Biochemist: The target is a DUF4258 domain-containing protein from the TACK group: MGIKEIDFTAHAKEKLKRLMGLGVTKEKVLEIIRNPEKIVYGRYGRRIAQGLLTGELVLRIVYEENEKILVITVYPCRRERYK

The starting binder is a nanobody: EVQLVESGGGLVQPGGSLRLSCAASGRTSSLELMAWFRQAPGQEREFVAGISLRSGSTLYADSVRGRFTNSRDNSKNTLYLQMNSLRAEDTAVYYCAAVDVAVDDLLYDENFYDYWGQGTLVTVSS

A model of the two together, with the target as the first chain:
Amino acid sequence: MGIKEIDFTAHAKEKLKRLMGLGVTKEKVLEIIRNPEKIVYGRYGRRIAQGLLTGELVLRIVYEENEKILVITVYPCRRERYK
Amino acid sequence: EVQLVESGGGLVQPGGSLRLSCAASGRTSSLELMAWFRQAPGQEREFVAGISLRSGSTLYADSVRGRFTNSRDNSKNTLYLQMNSLRAEDTAVYYCAAVDVAVDDLLYDENFYDYWGQGTLVTVSS
């Protein structure tokens, strides 16, 4: 299966380092972008993909999608607050 | 790294006013959004007011709209929250938050912010 080229901002890379203990990896980010539970469309063409991280947490991925996917940031949140 | 220090909290009577300050230091030139959140005892933290540092656009929680005003002083890297017509319901610890990513759609979302102060207590009581 082919995927668009994906890149991460410096900010997003730092977030991945900080969140490694919660299972937030580049692979998890790709998994969620590929098959999100939900996509929210933001201002200026930004999108937010949301997917399960654990039973209680979801990961929200803020990205821009053109010819490439650029991940702007990621953050975990309680699943019940973002249904 | 960014450090945020709140000040200006205290005891005030209903109907009174307070002005909170949040002084930012460190790598502040990269900051894009700043906001105030508050947490009353036994409650979840809630959004109060936020500002985009680039555009100056502001967003207020409905419960404070018309009573609270966000403003900033770029020369001092300081965010202010002017709180007027205070009510007992405004009693809470007030937190300053900041992030270096310009996604204005998420101004209200506490989980989006990376940098947090320790908070300053506001008590509105007769």

Structural biologist: All structures and binding effects here are computed, not measured.

Biochemist: What happens to affinity when D109T is introduced into the binder?

Structural biologist: Predicted affinity falls. Asp109, in CDR3, lies against the target's Tyr75 and Tyr82 and hydrogen-bonds to both. With threonine, the binder cannot be placed reliably. Perhaps a neutral, branched side chain cannot serve those tyrosines as a carboxylate does. The starting design remains the incumbent.

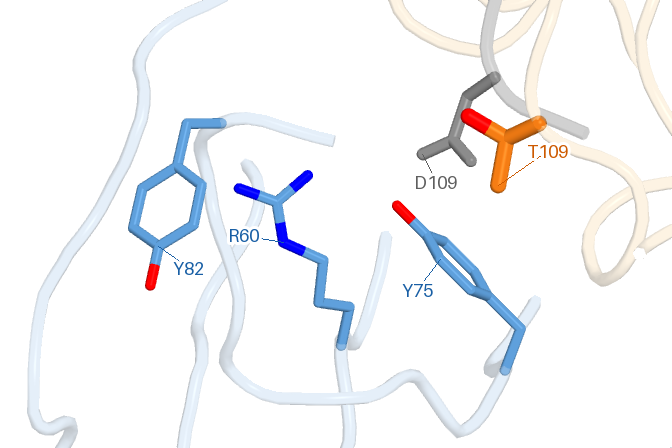
D109T, with the old side chain in gray, the new one in orange, and the target's Arg60, Tyr75 and Tyr82 in blue. Throughout, dashed lines are the polar contacts of just the one model drawn; some don't hold up in repeat predictions, and the text doesn't count them.

Biochemist: If I dropped V103M/D114W from the panel, would I miss a better binder?

Structural biologist: No, predicted binding declines. In CDR3, Val103 rests against the target's Arg46 and Val62, while Asp114 forms a salt bridge with its Lys15. The variant has no dependable pose. Crowding or the lost charge could be responsible, but the replacements cannot be judged separately.

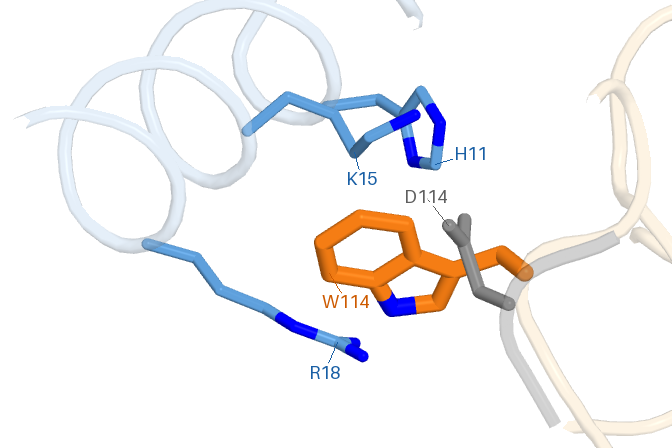
D114W beside the target's His11, Lys15 and Arg18.

Biochemist: Would S30R/L107I tighten or loosen the grip on the target?

Structural biologist: Tighten it, in the model, so this becomes the incumbent. In CDR1, Ser30 has no lasting contact, whereas Arg30 forms a salt bridge with the target's Glu14. Neither residue at CDR3 position 107 steadily touches the target. Elsewhere, the binder's Val101 gains contact with target Thr73, and its Asp100 comes near the like-charged Glu14. The bridge plausibly helps, though either replacement could contribute.

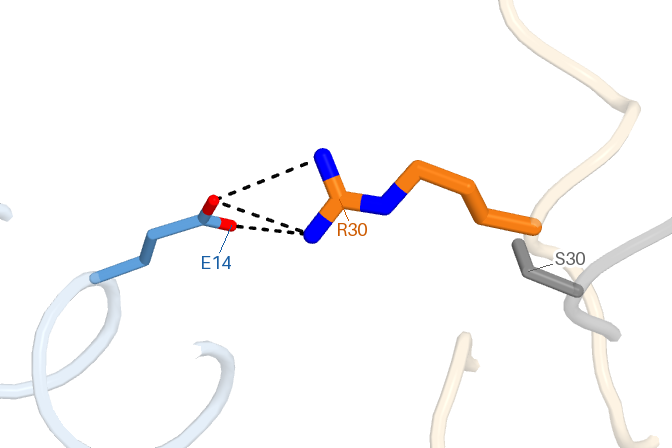
S30R with the target's Glu14.

Biochemist: Is L106I expected to enhance or reduce affinity?

Structural biologist: It is expected to reduce it, so leucine stays. Leu106 in CDR3 touches the target's Ile48 and Tyr75, but isoleucine keeps only Tyr75. The hydrogen bond from binder Asp100 to target His11 also goes. Branching nearer the backbone probably fits this hydrophobic patch less well.

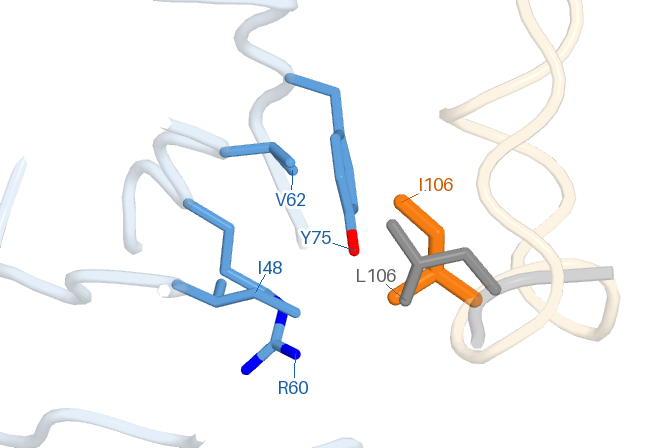
L106I among the target's Ile48, Arg60, Val62 and Tyr75.

Biochemist: What does L53W do to affinity?

Structural biologist: Predicted affinity holds about steady. Neither leucine nor tryptophan at this CDR2 position makes persistent contact, so the larger ring apparently has nothing to grip. The incumbent is unchanged.

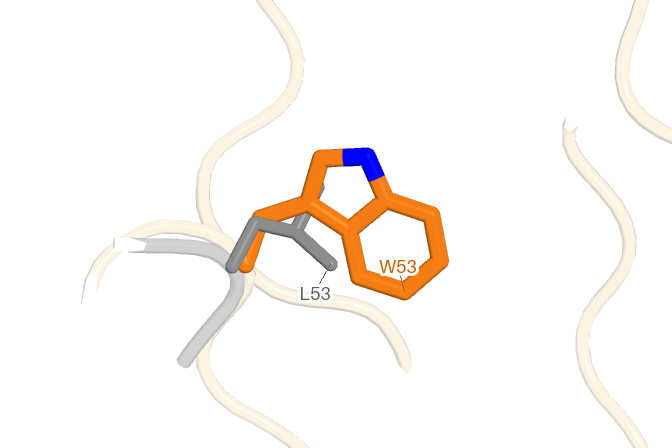
L53W, with no target residue close enough to draw.

Biochemist: Would leaving out R30S/D100E mean missing a better binder?

Structural biologist: No, modelled binding weakens. Returning to Ser30 removes the salt bridge to target Glu14. In CDR3, Glu100 keeps aspartate's hydrogen bond to target His11 and also leans against that residue, while binder Val101 gains target Ile72. Losing the bridge may outweigh those gains, although neither replacement is isolated. Both are discarded.

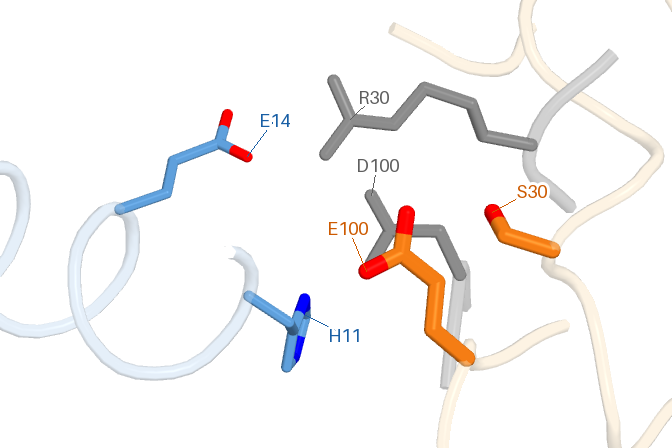
R30S/D100E with the target's His11 and Glu14.

Biochemist: Would D109Y tighten or loosen the grip?

Structural biologist: Loosen it greatly, by prediction. The incumbent's Asp109 hydrogen-bonds to target Tyr75 and Tyr82, and with tyrosine there, no trustworthy pose emerges. Since small threonine and large tyrosine both lose ground, the carboxylate itself probably matters. Aspartate stays.

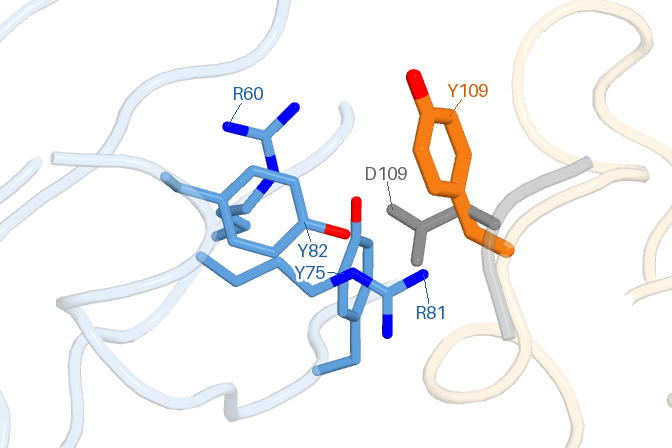
D109Y near the target's Arg60, Tyr75, Arg81 and Tyr82.

Biochemist: Should I expect F112Y to be affinity-enhancing or affinity-reducing?

Structural biologist: Expect it to be strongly reducing. Phe112 in CDR3 sits against Thr73 and Tyr75 on a target strand, and the variant's placement is uncertain. Tyrosine adds only a hydroxyl, which suggests the site lacks either room or a hydrogen-bonding partner for it. Phenylalanine is retained.

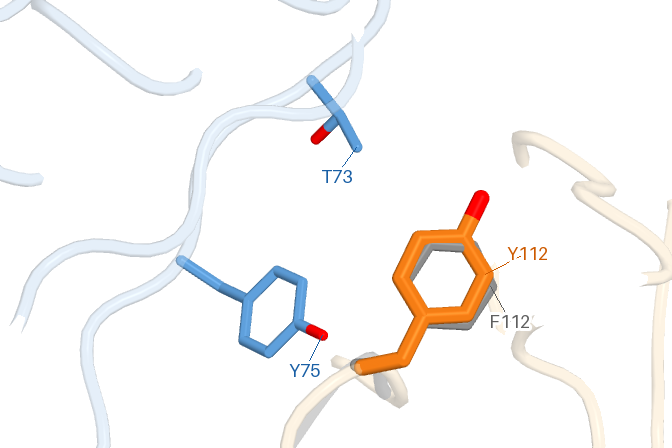
F112Y beside the target's Thr73 and Tyr75.

Biochemist: What happens to affinity with N111I?

Structural biologist: Computed affinity falls steeply. Asn111 in CDR3 contacts the target's Tyr75 and Cys77 and hydrogen-bonds to its Tyr82. Isoleucine's side chain cannot make that bond, and its branching may disturb the loop. That is inference, since the model finds no convincing arrangement for this variant. The incumbent stands.

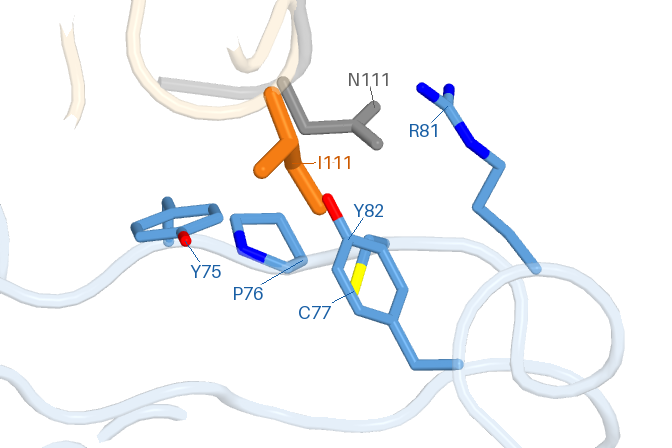
N111I laid onto the earlier design's pose, with the target's Tyr75, Pro76, Cys77, Arg81 and Tyr82.

Biochemist: Suppose I drop L33Q. Would I miss a better binder?

Structural biologist: Yes, keep it; it is predicted to bind better and becomes the incumbent. Neither residue at this CDR1 position has a steady target contact, but the pose shifts. The binder's Val101, Ile107 and Tyr108 gain contacts with target Ile72, Tyr75 and Arg81, respectively. Its Asp100 and Val101 let go of target His11, and Asp100 escapes the like charge of target Glu14. Glutamine presumably acts indirectly, perhaps by changing how CDR3 sits.

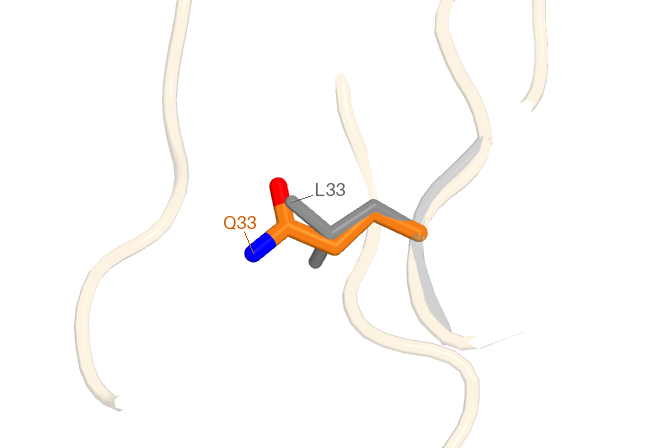
L33Q, with the old binder laid onto the new pose and no target residue close enough to draw.

Biochemist: Would E32K/Q33L make the grip tighter or looser?

Structural biologist: Looser, in the prediction. Neither CDR1 position holds the target before or after, yet the pose moves again. The binder loses those new contacts with target Ile72, Tyr75 and Arg81, while its Val101, Val103 and Leu106 meet target His11, Arg46 and Ile48, respectively. This resembles an undoing of the glutamine's effect, though the charge reversal at 32 may contribute. Glu32 and Gln33 stay.

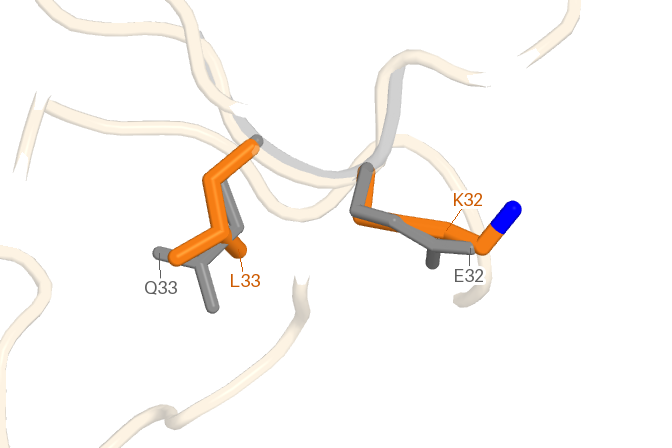
E32K/Q33L, with the old binder laid onto the new pose and no target residue near enough to show.

Biochemist: Is D104T expected to raise or lower affinity?

Structural biologist: It is expected to lower it sharply. Asp104 in CDR3 hydrogen-bonds to the backbone of target Arg43, and threonine leaves the binding mode unresolved. A carboxylate probably suits this spot beside an arginine better than a short, neutral hydroxyl does. Aspartate is kept.

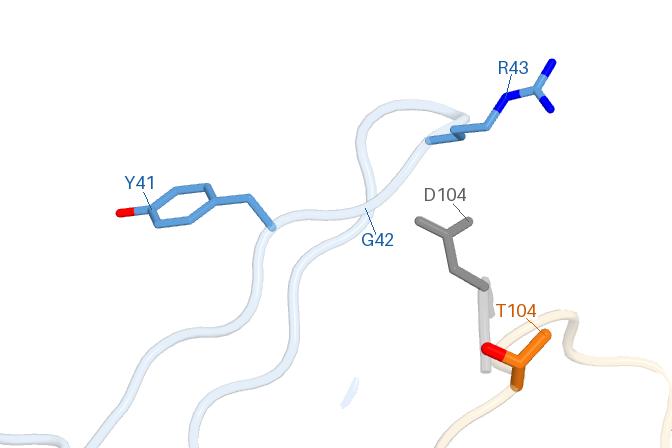
D104T laid onto the earlier design's pose, with the target's Tyr41, Gly42 and Arg43.

Biochemist: How does affinity respond to V101T?

Structural biologist: It falls in the model, so valine remains. Val101 in CDR3 nestles against the target's Ile72 and Thr73, whereas threonine keeps only Thr73. The shapes are similar, but a hydroxyl replaces a methyl, likely making a poorer partner for hydrophobic Ile72.

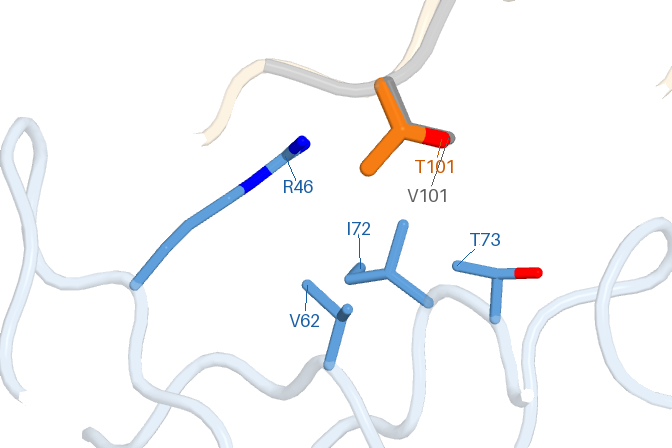
V101T among the target's Arg46, Val62, Ile72 and Thr73.

Biochemist: Would skipping Y108L cost me a better binder?

Structural biologist: Yes, predicted binding improves, and this is the new incumbent. Both tyrosine and leucine at this CDR3 position lie against Arg81 on a target helix, so the ring seems dispensable. The binder's Asn111 loses a hydrogen bond to the backbone of target Pro76. These contacts don't explain the gain.

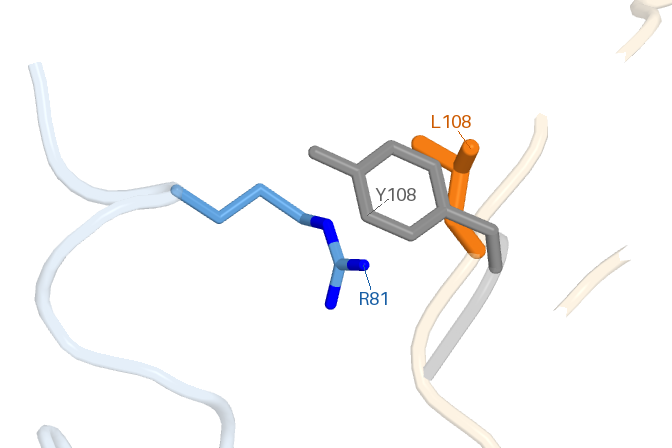
Y108L beside the target's Arg81.

Biochemist: Would A102Y tighten or loosen the hold?

Structural biologist: Tighten it, the model predicts, and the replacement is carried forward. Ala102 in CDR3 only grazes target Arg46. Tyr102 makes a backbone hydrogen bond to that residue and settles against target Tyr44. The ring probably covers surface that a methyl cannot reach.

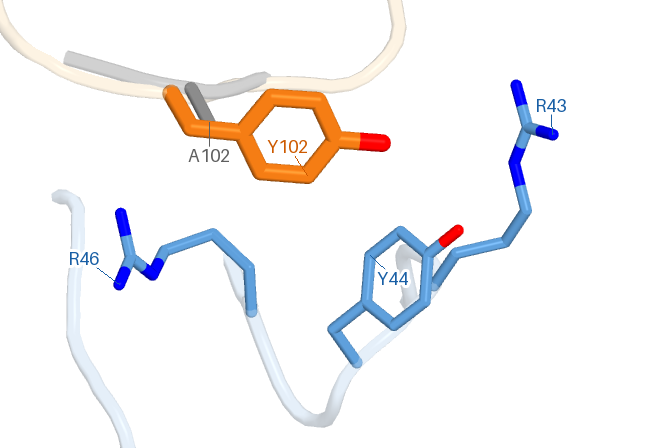
A102Y with the target's Arg43, Tyr44 and Arg46.

Biochemist: Is I107L expected to be enhancing or reducing?

Structural biologist: It is expected to reduce affinity greatly, so isoleucine stays. Both isomers touch target Tyr75, and binder Tyr102 even gains a hydrogen bond to target Arg43, so the contacts don't account for the loss. This reversal does isolate position 107, showing that isoleucine is favored in the present design, possibly because its branching shapes CDR3.

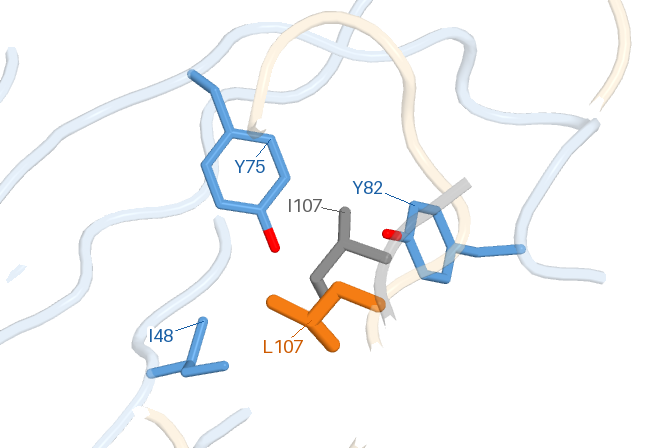
I107L near the target's Ile48, Tyr75 and Tyr82.

Biochemist: What happens to affinity when F112M is introduced?

Structural biologist: Predicted affinity plunges, and the incumbent stands. Phe112 rests against target Tyr75 and makes a backbone hydrogen bond to target Lys15. Methionine yields no reliable complex. With tyrosine also faring badly earlier, the site seems to prefer a flat, wholly nonpolar ring.

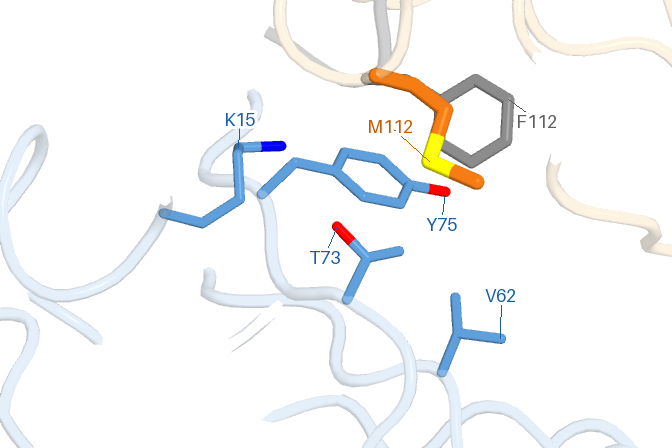
F112M among the target's Lys15, Val62, Thr73 and Tyr75.

Biochemist: Which design is best overall?

Structural biologist: The one carrying S30R/L33Q/A102Y/L107I/Y108L, predicted to bind far better than the start, with a confidently modelled interface: EVQLVESGGGLVQPGGSLRLSCAASGRTSRLEQMAWFRQAPGQEREFVAGISLRSGSTLYADSVRGRFTNSRDNSKNTLYLQMNSLRAEDTAVYYCAAVDVYVDDLILDENFYDYWGQGTLVTVSS

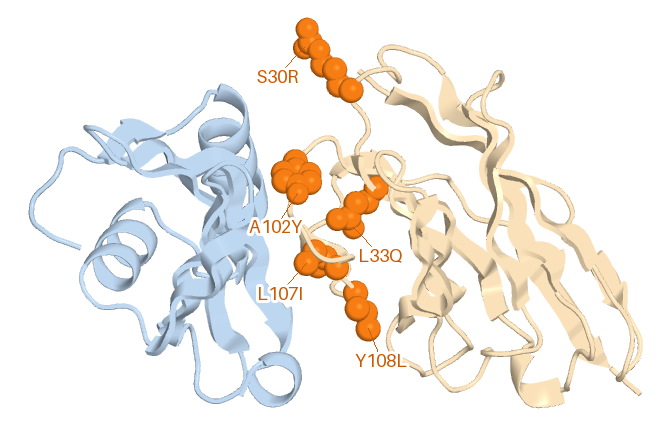
The whole final complex, with the target pale blue, the binder pale orange, and side chains that differ from the start as orange spheres.

Biochemist: So what does this target want from a binder?

Structural biologist: The predictions favor an interface carried by CDR3, with hydrophobic and aromatic side chains on the target's strands and a neighboring loop. Naming the binder first, Val101 meets Ile72 and Thr73, Tyr102 meets Tyr44, Val103 meets Val62, and Ile107 and Phe112 share Tyr75. Nearby, Leu108 lies against the target's helical Arg81.

Around that core, they favor acidic binder residues facing basic target ones: Asp104 with Arg43, Asp109 with Arg81, Asp114 with Lys15 and Arg18, and framework Glu44 with Arg78. Asp109 also hydrogen-bonds to target Tyr82, and in the final model the binder's polar Asn111 bonds to the backbone of target Pro76. In CDR1, Gln33 appears to help indirectly, while Arg30 is less certain, since its salt bridge is absent from the final interface.

They disfavor giving up the binder's aspartates at 104 or 109, putting a hydroxyl at 101 or 112, or swapping Asn111 for isoleucine. Even conservative replacements need care, as methionine at 112, isoleucine at 106 and leucine at 107 all weaken predicted binding.